# Designing a nanobody against a bacterial ABC transporter subunit

The target is the ATP-binding protein of a bacterial ABC transporter. The site combines hydrophobic side chains with several arginines, spread across helices, strands and loops. Every structure and binding effect described here is computed, not measured.

Target sequence: MQDIVMHALCKSFGEKSVLRNVSGTLAAGCITGLMAPSGAGKTTLLRILMGLEQADSGRIDGLDGLRLSAVFQEDRLCDQLDGVSNLRLVTPSLSRAEVRNALEAVGLADCIGQPTRELSGGQRRRVAILRGLLADYDLLILDEPFKGLDRETKQLVIEDTQRRCMGKTVLLVTHDPTELDALGVTELLTGLE

Starting nanobody: EVQLVESGGGLVQPGGSLRLSCAASGRPPSIIAMGWFRQAPGQEREFVALIYFDGTDPDYSDSAKGRFTISRDNAKNTVYLQMNSLKPEDTGVYFCAAFLIIFPAEEYWGQGTQVTVSS

Residues are numbered sequentially along each chain, without an antibody numbering scheme. Each mutant is built from and compared with the current lead, initially the starting nanobody.

## CDR3 and the surface around target Cys78

True or false: relative to the starting nanobody, would A105L be predicted to favor binding?

Result: True, by a large margin. In CDR3, Ala105 only grazes target Arg76, Cys78 and Arg131. Leucine reaches target Leu89, while neighboring Pro104 gains packing against target Phe72 and Arg131. The larger hydrophobic side chain probably fills underused space. This mutant becomes the current lead.

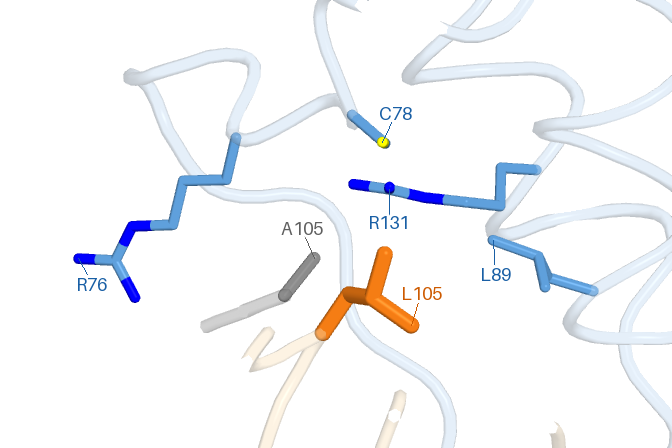
A105L near target Arg76, Cys78, Leu89 and Arg131, with the old side chain gray, the new one orange and target residues blue. Here and below, any dashes link polar atoms that lie close in one sampled model; the description keeps to bonds found in a majority of the models.

Does I101R damage predicted binding?

Result: It does; binding suffers. Ile101 in CDR3 lightly touches target Val90, whereas arginine just brushes Ala135 and Asp136, without a salt bridge. Binder Leu105 also loses its packing on target Leu89. A long, charged side chain seems poorly suited to this hydrophobic spot, and Ile101 stays.

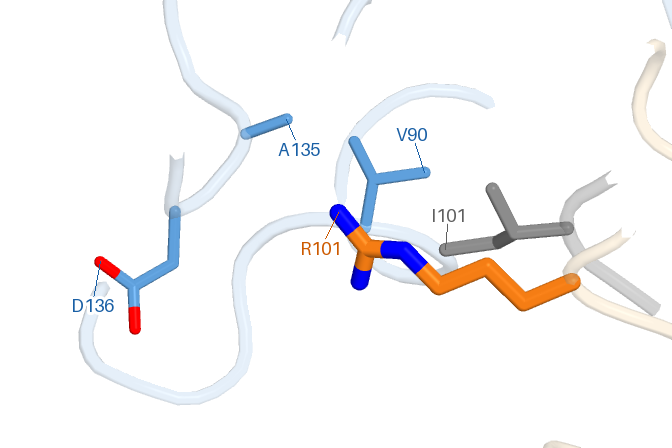
I101R with target Val90, Ala135 and Asp136.

In the computational model, does F99L/L100Q tighten or loosen the complex?

Result: Neither; it is about unchanged. Leucine at CDR3 position 99 packs against target Cys78 and Leu89 as phenylalanine does, suggesting that an aromatic ring is optional. Neither residue at 100 makes steady contact. The mutations are not kept.

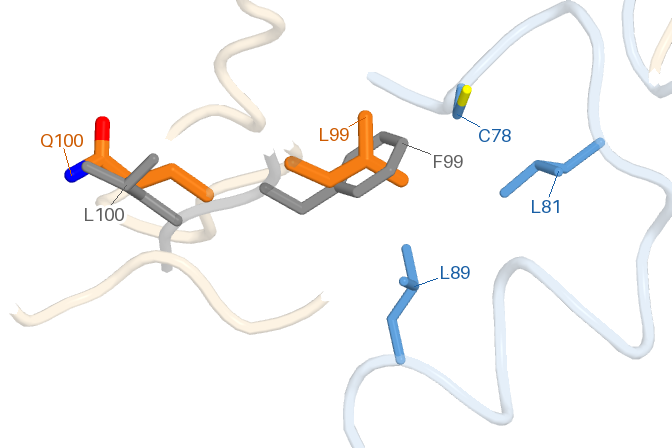
F99L/L100Q with target Cys78, Leu81 and Leu89.

Would you expect E107G to loosen the binder's hold?

Result: Yes, the predicted hold is much looser. Glu107 in CDR3 rests against target Cys78, and glycine makes no steady contact. That loss seems small for such an effect, so added loop flexibility may contribute. Glu107 stays.

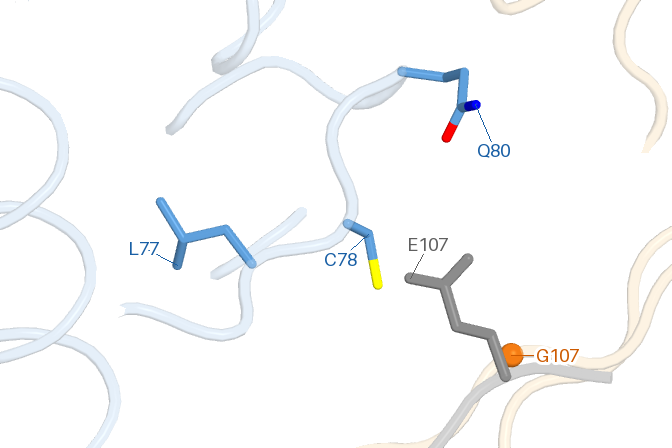
E107G with target Leu77, Cys78 and Gln80.

## The loops around target Leu89

True or false: would A33L favor binding in the model?

Result: False; it strongly disfavors binding. Ala33 in CDR1 hardly reaches target Leu89, and leucine packs against it. However, binder Tyr52 loses its own packing there, and framework Arg45 loses a backbone hydrogen bond to target Arg117. The extra bulk may displace its neighbors. Ala33 stays.

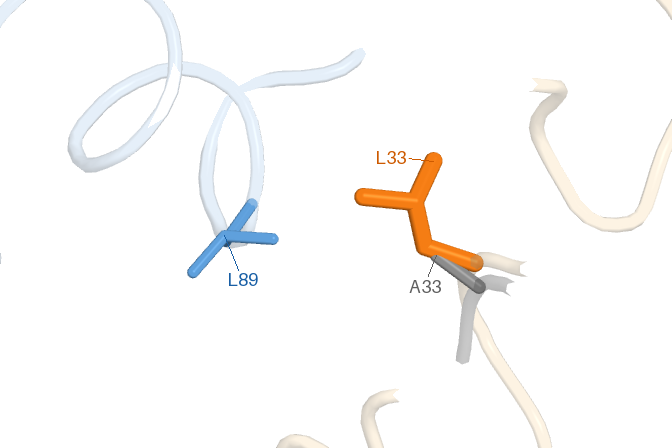
A33L beside target Leu89.

Is P28T/P104T predicted to damage binding?

Result: It isn't; binding improves. Position 28 in CDR1 makes no steady contact either way. In CDR3, Thr104 preserves proline's packing on target Phe72 and Arg76 and hydrogen-bonds to Arg131. Binder Phe103 gains a backbone hydrogen bond with target Ala70, and binder Leu105 settles against target Leu77 and Cys78, although Glu107 loses its packing. CDR3 appears to sit better, but neither mutation is tested alone. Both enter the current lead.

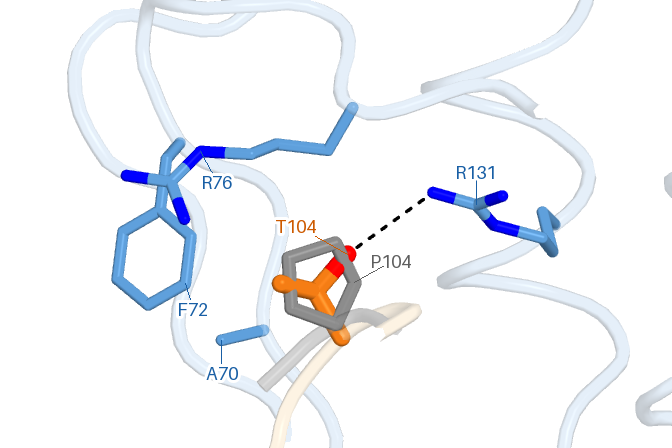
P104T with target Ala70, Phe72, Arg76 and Arg131.

Does I32N/D54P tighten or loosen the modelled complex?

Result: It tightens the complex. In CDR1, Ile32 packs on target Leu89, whereas asparagine hydrogen-bonds to that residue's backbone. In CDR2, proline packs on target Pro92 as aspartate does. Nearby, binder Tyr52 and Thr56 gain hydrogen bonds to target Ser85 and Arg88, respectively. These gains may outweigh the loss of the CDR3 bonds to target Ala70 and Arg131. The pair is carried forward and shares the credit.

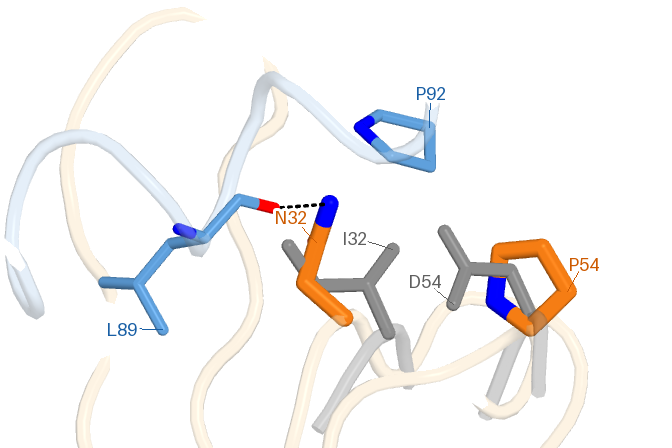
I32N/D54P with target Leu89 and Pro92.

Would you expect P54Y/D57W to loosen the hold?

Result: No, the predicted hold is about the same. Tyr54 in CDR2 retains proline's contact with target Pro92, adding packing on Thr91 and a hydrogen bond to the Arg88 backbone. Trp57 keeps aspartate's backbone bond to target Arg88. Binder Tyr52 loses its bond to target Ser85 and binder Thr56 its packing on target Pro92, perhaps cancelling the gains. The current lead stands.

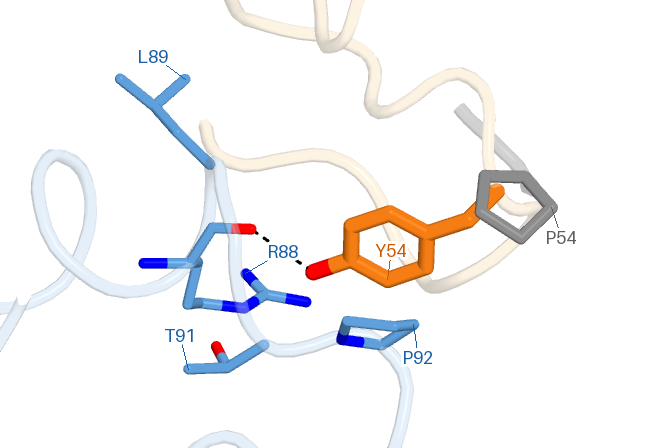
P54Y with target Arg88, Leu89, Thr91 and Pro92.

## The hydrophobic patches and target Arg76

True or false: would A33V/F103I be predicted to favor binding?

Result: False; it disfavors binding. Val33 packs on target Leu89 more closely than alanine, but neighboring Asn32 loses its hydrogen bond. In CDR3, Phe103 covers target Met50, Leu52, Leu68 and Phe72, while isoleucine reaches only Met50 and Leu68. Crowding at 33, reduced coverage at 103 or both could be responsible. Neither mutation is kept.

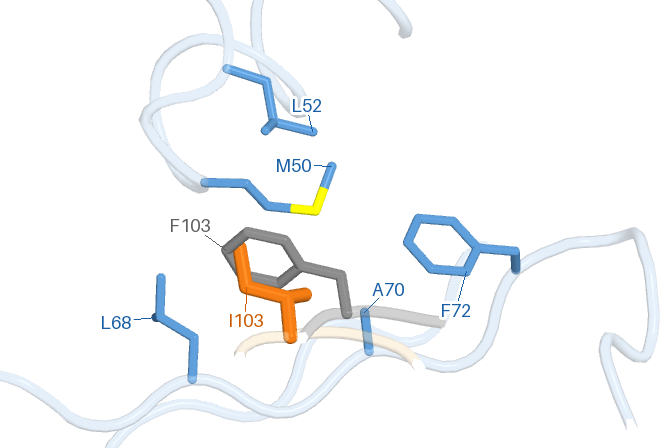
F103I with target Met50, Leu52, Leu68, Ala70 and Phe72.

Does L50F/T104F damage binding in the model?

Result: It does; binding suffers greatly. Phe50 in CDR2 adds target Leu89 to leucine's contact with Leu81, and Phe104 adds target Phe72 to threonine's contact with Arg76. Only the packing of framework Glu44 on target Arg117 is lost, so the contacts do not explain the drop. One or both rings may be too bulky. The pair is set aside.

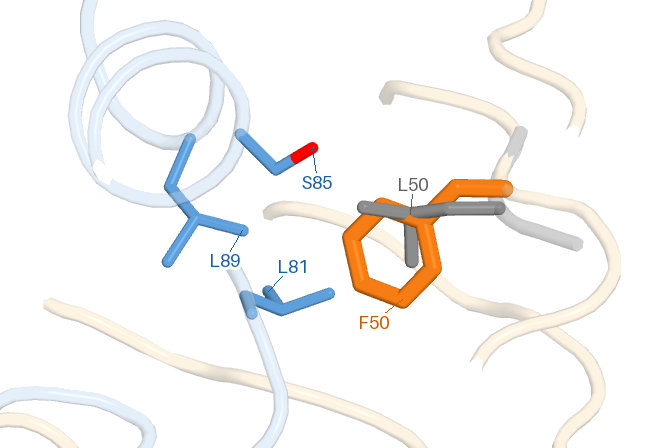
L50F with target Leu81, Ser85 and Leu89.

In the computational model, does T104D tighten or loosen the complex?

Result: Neither; it is essentially unchanged. Aspartate keeps threonine's packing on target Arg76, forms a salt bridge with it and also touches Phe72. The cost of stripping water from the charges may offset their attraction. Thr104 stays.

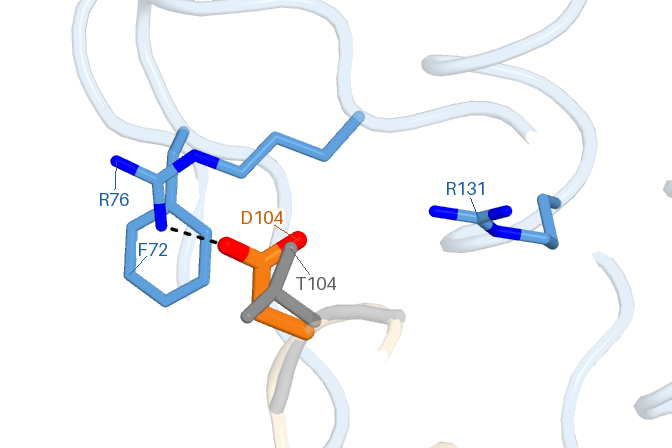
T104D with target Phe72, Arg76 and Arg131.

## CDR2 and target Arg88 and Arg96

Would you expect Y52N/P58H to loosen the hold?

Result: Yes, it is predicted to loosen. Tyr52 hydrogen-bonds to target Ser85 and packs on Arg88 and Leu89, whereas the shorter asparagine only skims Pro92. His58 preserves proline's backbone bond to target Arg96. Other CDR2 contacts also disappear. Losing the tyrosine is the likelier cause, though it is not isolated. The current lead stands.

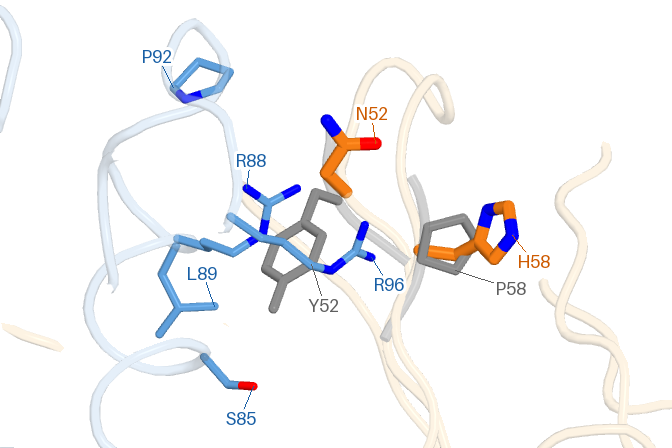
Y52N/P58H with target Ser85, Arg88, Leu89, Pro92 and Arg96.

True or false: would L50I/D59S favor predicted binding?

Result: False; binding is largely unaffected. Isoleucine packs on target Leu81 as leucine does. Ser59 replaces aspartate's salt bridges to target Arg88 and Arg96 with hydrogen bonds and gives up the bond to Ser85. Binder Asp57 gains a salt bridge to target Arg96, which may compensate. The mutations are not kept.

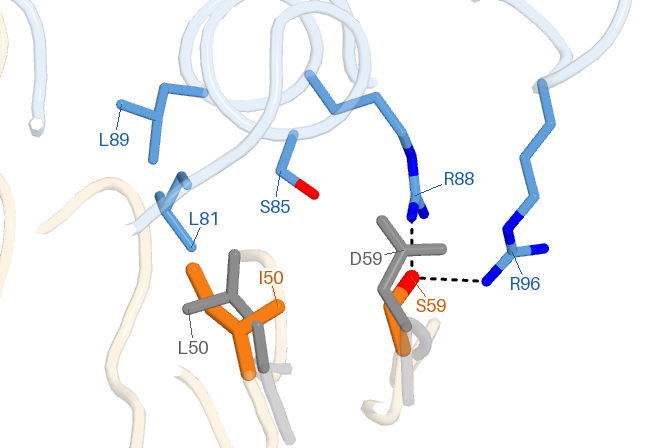
L50I/D59S with target Leu81, Ser85, Arg88, Leu89 and Arg96.

## The tip of CDR3

Is F103W/T104P expected to damage binding?

Result: It is; binding suffers. Tryptophan hydrogen-bonds to the backbone of target Leu68 and packs on Ser69, Ala70, Phe72 and Val90, but gives up phenylalanine's contacts with Met50 and Leu52. Pro104 touches target Phe72 as well as Arg76. The larger ring may fit the patch poorly, though this mutant also reverses part of an earlier favorable pair. Neither mutation is kept.

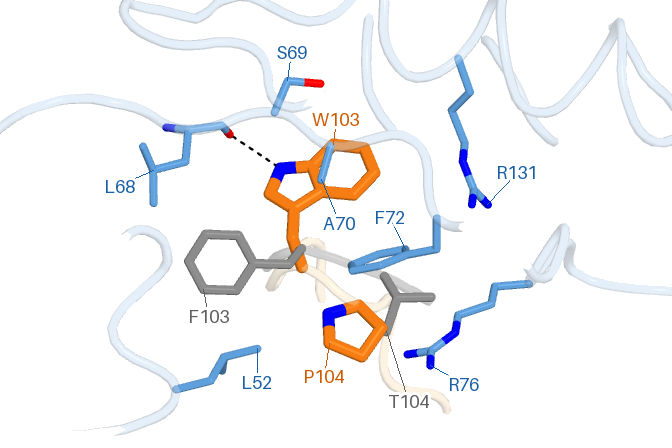
F103W/T104P with target Leu52, Leu68, Ser69, Ala70, Phe72, Arg76 and Arg131.

Does F103I/L105G tighten or loosen the modelled complex?

Result: It loosens the complex greatly. Ile103 retains target Met50, Leu52 and Phe72 but loses Leu68. Gly105 trades leucine's packing on target Arg76, Leu77 and Cys78 for a backbone hydrogen bond with Arg76. Framework contacts with target Leu81 and Arg117 also go. The result fits the earlier value of leucine at 105, although both mutations may contribute. The pair is dropped.

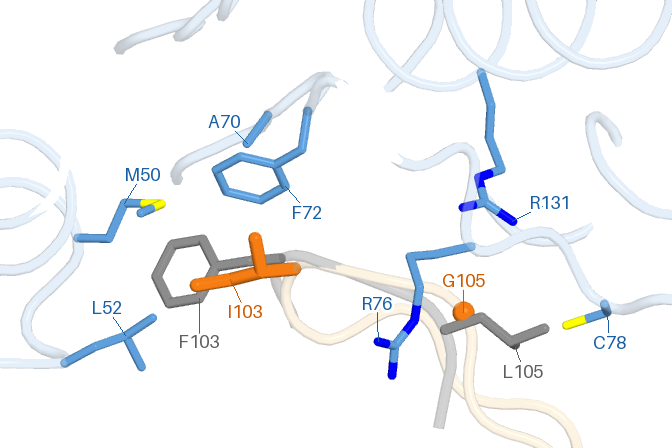
F103I/L105G with target Met50, Leu52, Ala70, Phe72, Arg76, Cys78 and Arg131.

## What the target wants from a binder

The best design carries P28T/I32N/D54P/P104T/A105L. It is predicted to bind far better than the starting nanobody, and its interface is modelled with confidence.

Final nanobody: EVQLVESGGGLVQPGGSLRLSCAASGRTPSINAMGWFRQAPGQEREFVALIYFPGTDPDYSDSAKGRFTISRDNAKNTVYLQMNSLKPEDTGVYFCAAFLIIFTLEEYWGQGTQVTVSS

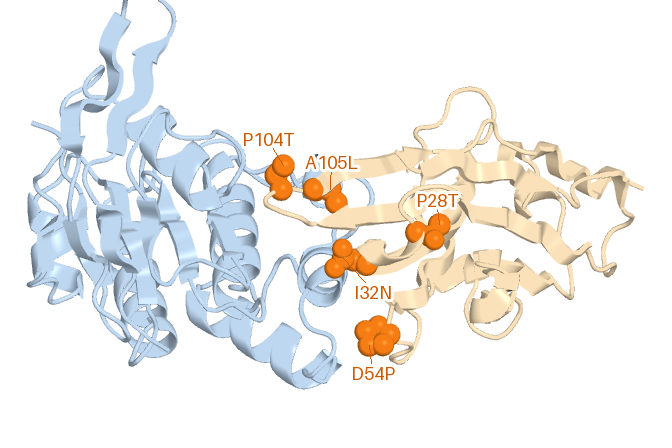
The final complex, with the target pale blue, the binder pale orange and side chains that differ from the start as orange spheres.

The predictions favor a hydrophobic CDR3. Leucine at 105, against target Arg76, Leu77 and Cys78, is the clearest single gain. Isoleucine suits 101, and either phenylalanine or leucine suits 99. Phenylalanine appears to suit 103, over target Met50, Leu52, Leu68 and Phe72, though its replacements are tested only in pairs. Position 104 accepts small polar threonine or aspartate.

Around target Ser85, Arg88, Leu89, Pro92 and Arg96, the models favor binder Asn32 together with Pro54, alongside Tyr52, a small Ala33 and a hydrogen-bonding side chain at 59. Leucine or isoleucine at 50 covers target Leu81. Framework Phe37, Phe47 and Trp109 pack around target Gln80 and Leu81, while Glu44 and Arg45 meet target Arg117.

The predictions argue against extra bulk at 33, arginine at 101, glycine at 105 or 107, and phenylalanines at both 50 and 104. Added packing or a new salt bridge does not by itself ensure better predicted binding.